# Reading the interface of a minibinder against a Frankia HIT family protein

A lone tryptophan sits in a loop at our binding site, among prolines, isoleucines and a scattering of polar side chains. It belongs to the target, a HIT family protein from Frankia.

Here is the target: MDPKTRQCIFCAIVAGAAPAWIIDQDDWTVSFLDISPAAPGHTLVVPRTHADDLWSISSEDAQKVMAAAHRVAGRLRDRLRPDGLSLTQANRAAAGQEVFHLHVHLVPRYVGDQVRRAGSAVQAGPEELAATWESLRSPADS

And here is our starting binder, 65 residues with two helices at the interface: MPSDSEIEEFLDTLRKLLEILLDLLEEYKEAKDEGDPEEVEEALNEMIYVIKYMISHIREWEARQ

Folding the sequences together gives this model.
Amino acid sequence: MDPKTRQCIFCAIVAGAAPAWIIDQDDWTVSFLDISPAAPGHTLVVPRTHADDLWSISSEDAQKVMAAAHRVAGRLRDRLRPDGLSLTQANRAAAGQEVFHLHVHLVPRYVGDQVRRAGSAVQAGPEELAATWESLRSPADS
Amino acid sequence: MPSDSEIEEFLDTLRKLLEILLDLLEEYKEAKDEGDPEEVEEALNEMIYVIKYMISHIREWEARQ
Repeated sequence: MDPKTRQCIFCAIVAGAAPAWIIDQDDWTVSFLDISPAAPGHTLVVPRTHADDLWSISSEDAQKVMAAAHRVAGRLRDRLRPDGLSLTQANRAAAGQEVFHLHVHLVPRYVGDQVRRAGSAVQAGPEELAATWESLRSPADS
Repeated sequence: MPSDSEIEEFLDTLRKLLEILLDLLEEYKEAKDEGDPEEVEEALNEMIYVIKYMISHIREWEARQ
């Protein structure tokens, strides 16, 4: 698929053509809430430039994604105070990748939780997402 | 009452999401024709994700009414 026919949902979010609960962004990345979160605060960190997976992303963009993941992880810790945090990234369907624009999952974890994969997660309602977004947003991102 | 520009923004976003979904439908058909079960599963999962975004967008609009 060439750049002018790119029809990825995450590309649309990055371009502002589709809505998202964005909690962080910089010149190279956008971070937004998963709408079917495995846990409250489940966040996706994506590069602005489309790359399908870890095998296709440039080294430079991969470094920018990880820097953003590190920054967002700190905000999740400070604002939600989870007991732990999972960081995962899947490449292709065999590993569980569901959207083919590289994304790093940051999933807050709590002792005793029963975190499930995205395919079995219940879609969160707009009130739940708005409340989570308000707790995690940065005034600088407005 | 939402303004005409707010209505157009809501509809434009929904149209964009629909375009993405239609492209995925074609990707699904191509994967089925090629007999590639991994690509079939990938297209189906991505279709589901886009549909969830469409539902989220409509519910957000509904809540603003």

Every structure and binding outcome we discuss is computed, and none has been checked by experiment. Each variant is built on, and compared with, the best design so far, which we call the reference. Substitutions always belong to the binder, and the residues they contact belong to the target.

## Helix 2 beside E98 and I9

We begin with N45->L, in helix 2, where the asparagine rests against E98. Following this substitution, the complex shows greatly improved predicted binding, and the variant becomes our reference. Leucine keeps E98 and reaches F100, which the binder's E46 now touches too. A nonpolar side chain probably covers that aromatic ring better than an amide can.

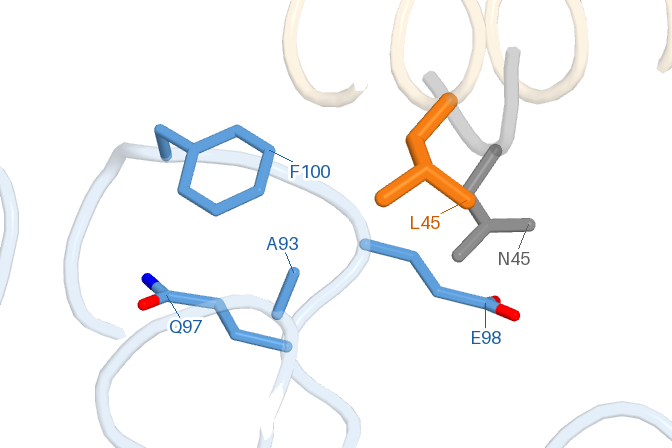
N45->L beside A93, Q97, E98 and F100, with the old side chain gray, the new one orange and target residues blue. Each close-up shows one of several predicted models, with close polar atoms joined by dashes; a bond that most other predictions lack is treated as absent in the text.

Next comes V50->F, at a valine touching I9. From what the model says, this likely diminishes binding, so valine stays. The ring still meets I9, but the binder's K16, I20 and E27 lose contacts, despite gains along helix 2. The extra bulk may push helix 1 away.

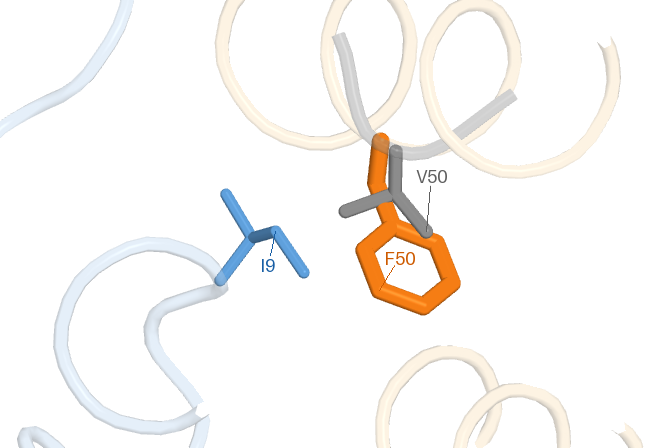
V50->F beside the target's I9.

## The Q7 patch and the surface around I35

L24->M replaces a helix 1 leucine lying against Q7. Predicted affinity stands below that of the reference, and we keep leucine. Methionine only grazes Q7, suggesting that shape matters here as well as hydrophobicity.

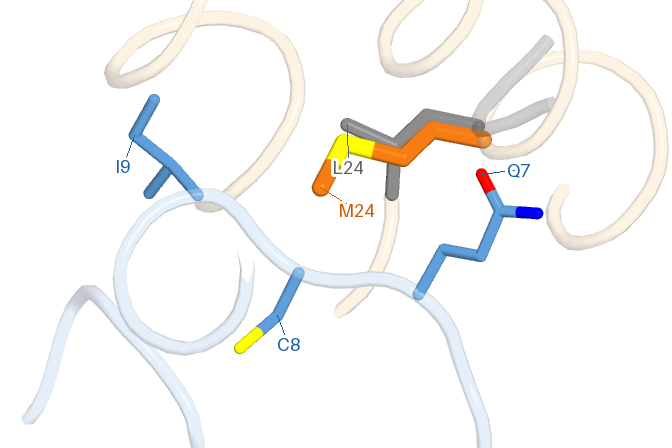
L24->M near Q7, C8 and I9.

S56->E changes a small helix 2 residue that touches I35. As a result, predicted affinity decreases, and serine stays. Glutamate brushes W21, I35, P126 and their neighbors without settling against any. This largely nonpolar surface probably offers a charge little in return for lost water.

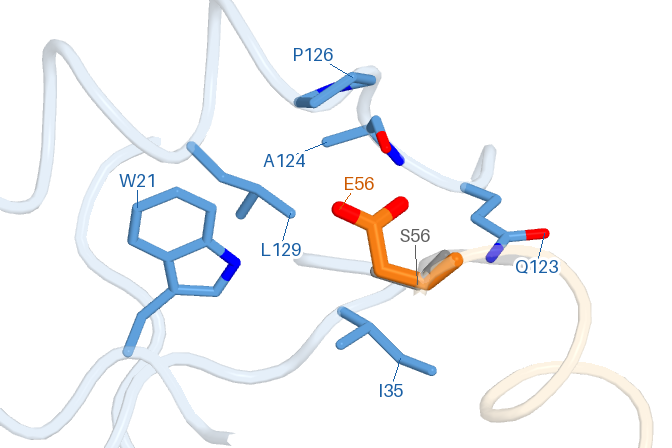
S56->E among W21, I35, Q123, P126 and L129.

## Both helices, from Q7 to F100

I20->N/E42->G alters an isoleucine touching Q7 and I9 and a glutamate against F100. This variant is predicted to perform far worse than the reference and is dropped. The model cannot place it reliably. Lost hydrophobic contact and a helix loosened by glycine are both plausible causes.

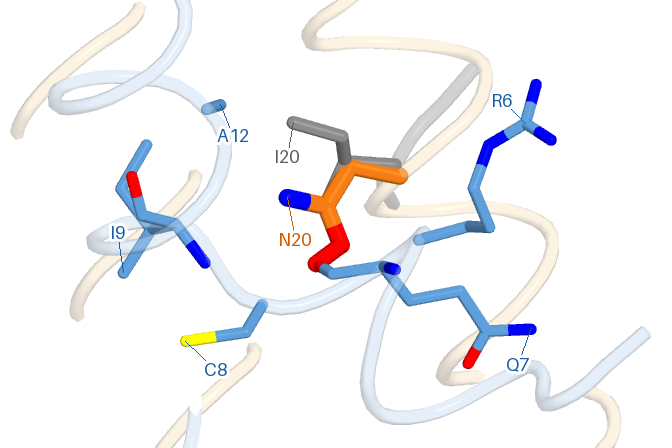
I20->N near R6, Q7, I9 and A12.

In L24->I/E41->D, the original residues touch Q7 and A93, respectively. The variant shows reduced predicted binding, so the reference stands. Isoleucine hardly reaches Q7, aspartate has no stable partner, and the binder's I20 and E46 lose I9 and V99. Either substitution could be responsible.

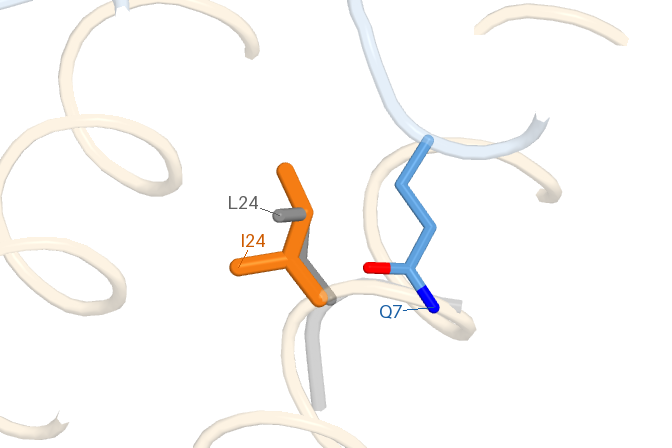
L24->I beside the target's Q7.

Now take D23->N/E46->Q. D23 touches Q7 and forms a salt bridge with R6, while E46 touches V99 and F100 and hydrogen-bonds to the F100 backbone. Following these substitutions, predicted binding is about unchanged, and we keep the reference. The salt bridge and V99 contact go, but N23 bonds to the R6 backbone and Q46 keeps the F100 bond. Hydrogen bonding may matter more here than charge.

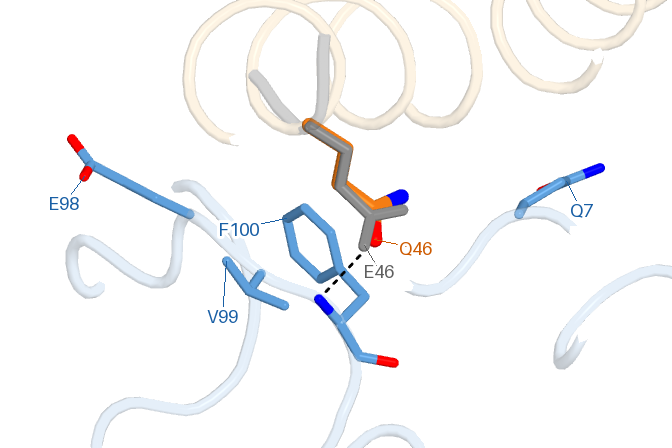
E46->Q near Q7, E98, V99 and F100.

L24->T/L45->V shortens two leucines, one against Q7 and the other against E98 and F100. From what the model says, binding likely falls sharply, so both leucines stay. Threonine has no lasting contact, and valine retains only E98. Both seem too short, though this pair alone cannot apportion the loss.

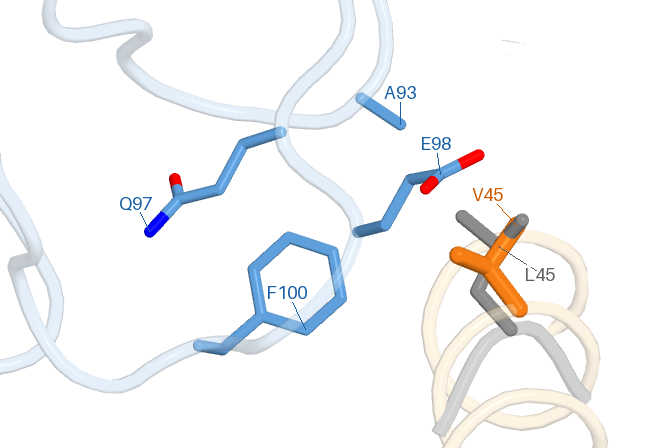
L45->V beside A93, Q97, E98 and F100.

## From I9 toward P19 and P126

E27->L/V50->W/H57->V changes residues that touch Q7, touch I9 and skim P19, respectively. Predicted affinity stands far below the reference, and we discard the variant. No dependable binding arrangement emerges. Crowding by tryptophan would fit the phenylalanine result, but the other substitutions may contribute.

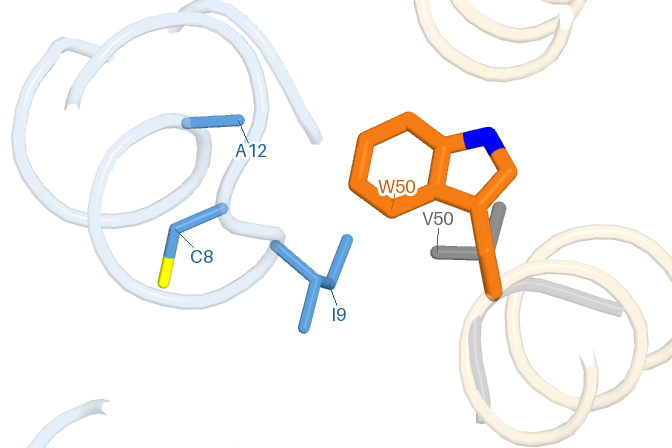
V50->W near C8, I9 and A12.

V50->W/S56->D/A63->L replaces small residues facing I9, I35 and P126. As a result, predicted affinity drops steeply, and the reference stays. Again the model finds no trustworthy placement. The shared tryptophan is a suspect, as is another acid at position 56, but neither is isolated.

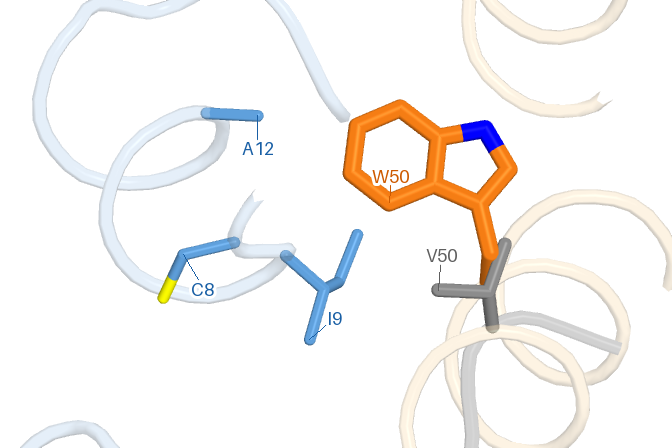
V50->W, from the variant with S56->D/A63->L, beside C8, I9 and A12.

## F100, P126 and Q7

E42->F puts an aromatic ring where glutamate lies against F100. This variant is predicted to perform much worse than the reference, so glutamate stays. The two rings do meet, but the binder's I20 and V50 both lose I9. Accommodating the ring may shift the binder off that hydrophobic contact.

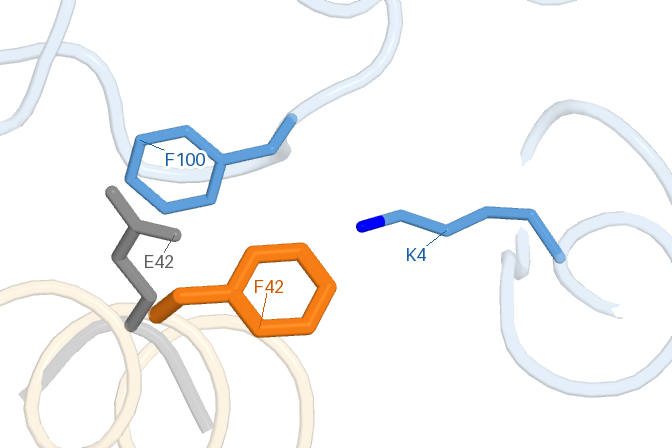
E42->F beside K4 and F100.

E27->F/E41->R/A63->Y enlarges residues touching Q7, A93 and P126. The variant shows essentially unchanged predicted binding and is not carried forward. All keep their partners, and tyrosine adds E127, while the binder's E60 loses P126. These positions appear tolerant, although opposing effects could cancel.

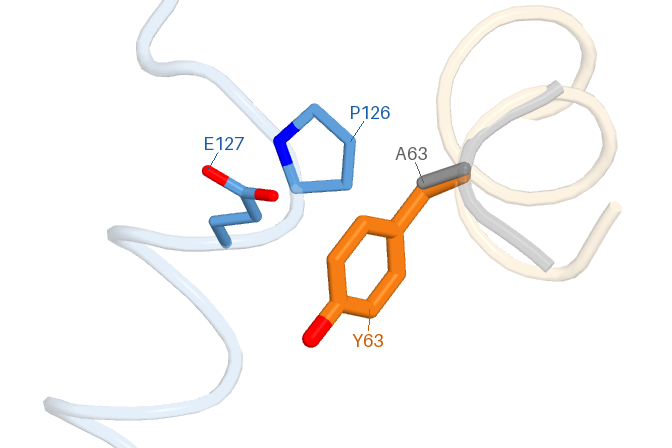
A63->Y beside P126 and E127.

We now take L24->T alone, at the leucine against Q7. Following this substitution, the complex shows impaired predicted binding, and leucine remains. Threonine loses Q7 and the binder's I20 loses I9; new salt bridges from E27 and E46 to R6 apparently cannot compensate. The decline is milder than with L24->T/L45->V, suggesting that valine added its own cost.

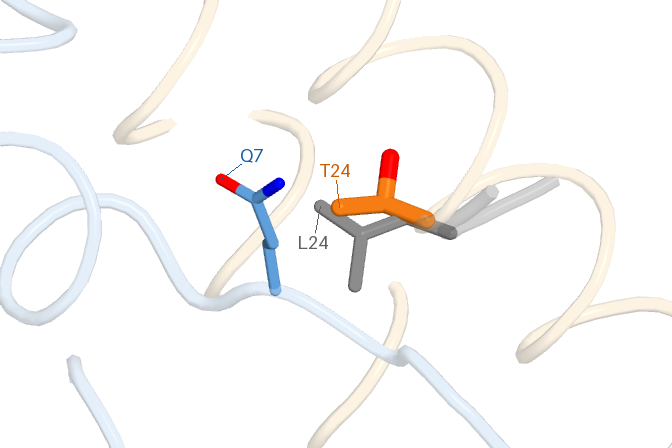
L24->T beside the target's Q7.

## The loops around S36, P19 and A17

In K52->R/H57->Y, lysine has a backbone hydrogen bond with Q123, and histidine only skims P19. From what the model says, the pair likely enhances binding, and it becomes the reference. Arginine keeps the Q123 bond and adds a hydrogen bond to S36 and a salt bridge to E98. Tyrosine settles against P19. Guanidinium can bridge polar partners and aromatic rings suit proline, so either could help.

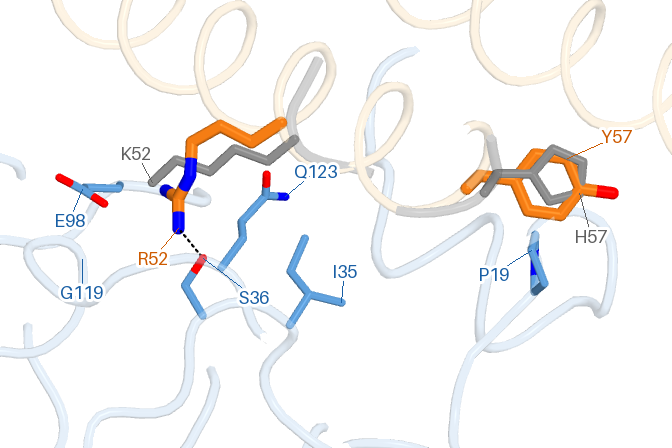
K52->R/H57->Y among P19, I35, S36, E98 and Q123.

S3->T/K16->F/E27->S changes a loop serine with no stable contact, a lysine against A17 and a glutamate against Q7. Predicted affinity stands above the reference, so all three substitutions carry forward. Phenylalanine covers A12 and A17, serine hydrogen-bonds to Q7, and threonine remains unengaged. The binder's E42 also gains a salt bridge with K4. Better nonpolar coverage and the new polar contacts may share the credit.

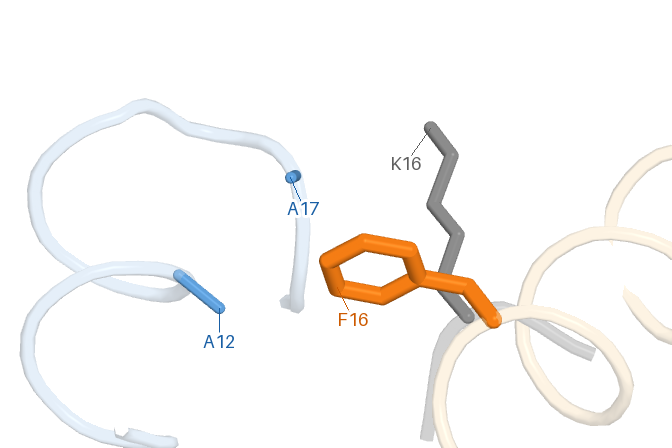
K16->F beside A12 and A17.

## Along both helices to W21

Consider E46->D/Y49->H/E60->D. E46 engages V99 and F100, Y49 touches I9, F10 and V99, and E60 touches P126 and hydrogen-bonds to W21. As a result of these substitutions, predicted affinity decreases greatly, and the reference stays. Both aspartates lose their hydrogen bonds, while histidine leaves I9 and F10, touching E98 and V99. Insufficient reach is a plausible common cause.

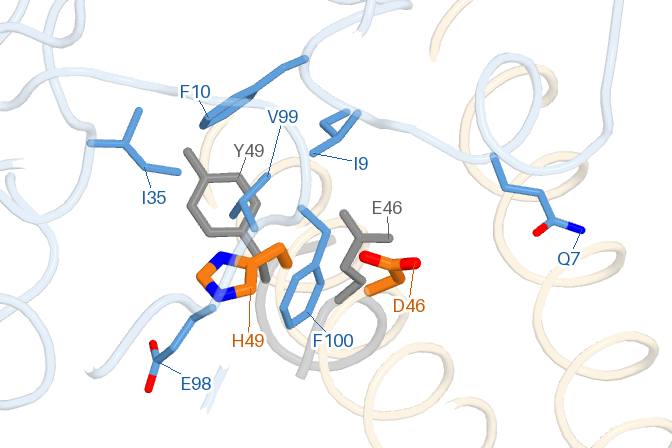
E46->D/Y49->H near I9, F10, E98, V99 and F100.

In I20->M/L22->A/E60->Q, I20 touches Q7 and I9, L22 has no regular partner, and E60 engages W21 and P126. The variant is predicted to perform on par with the reference, which we retain. Methionine adds R6 and C8, alanine stays uninvolved, and glutamine keeps both neighbors without the hydrogen bond. The binder's D23 and L24 lose contacts, so gains and losses may balance.

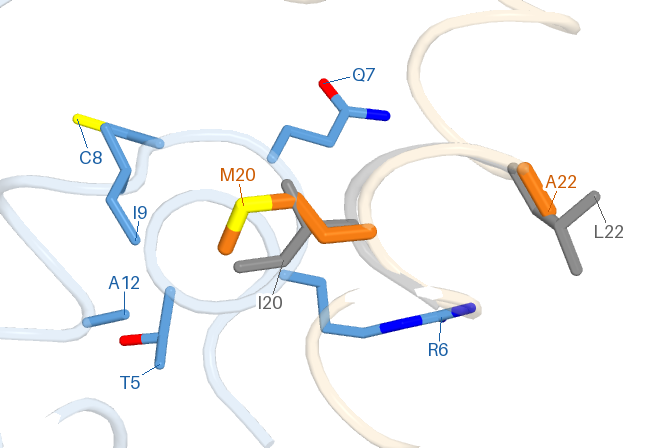
I20->M/L22->A near T5, R6, Q7, C8, I9 and A12.

## What this target asks of a binder

The best design carries S3->T/K16->F/E27->S/N45->L/K52->R/H57->Y. Its modelled interface is confident, and it is predicted to bind far better than the start.

Here is its sequence: MPTDSEIEEFLDTLRFLLEILLDLLESYKEAKDEGDPEEVEEALLEMIYVIRYMISYIREWEARQ

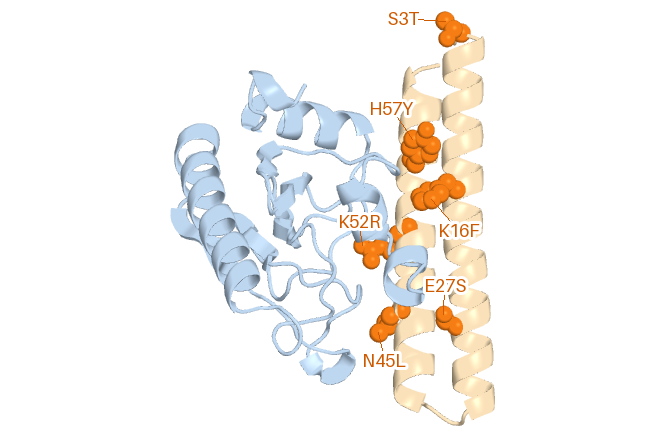
The final complex, with the target pale blue, the binder pale orange and side chains differing from the start as orange spheres.

The predictions favor well-fitted nonpolar side chains. The clearest evidence is for leucine at binder position 45 against E98 and F100, leucine at 24 against Q7, and compact valine at 50 against I9. The binder's I20, Y49 and Y53 also surround I9. Aromatics at 16, over A12 and A17, and at 57, against P19, are favored too, though only as parts of combined substitutions.

Around these contacts, the predictions favor polar groups with suitable reach: arginine at 52 toward S36 and E98, serine at 27 toward Q7, and glutamate or glutamine at 46 and 60, facing F100 and W21. That evidence also comes from combinations. They favor keeping glutamate at 42 and a small serine at 56.

They disfavor aromatic bulk at 42 or 50, an acid at 56, and shortening 24, 45 or, less certainly, 46, 49 and 60. Above all, watch the rest of the interface: several variants predicted to bind worse gain a contact in one place while loosening their hold on the target's I9.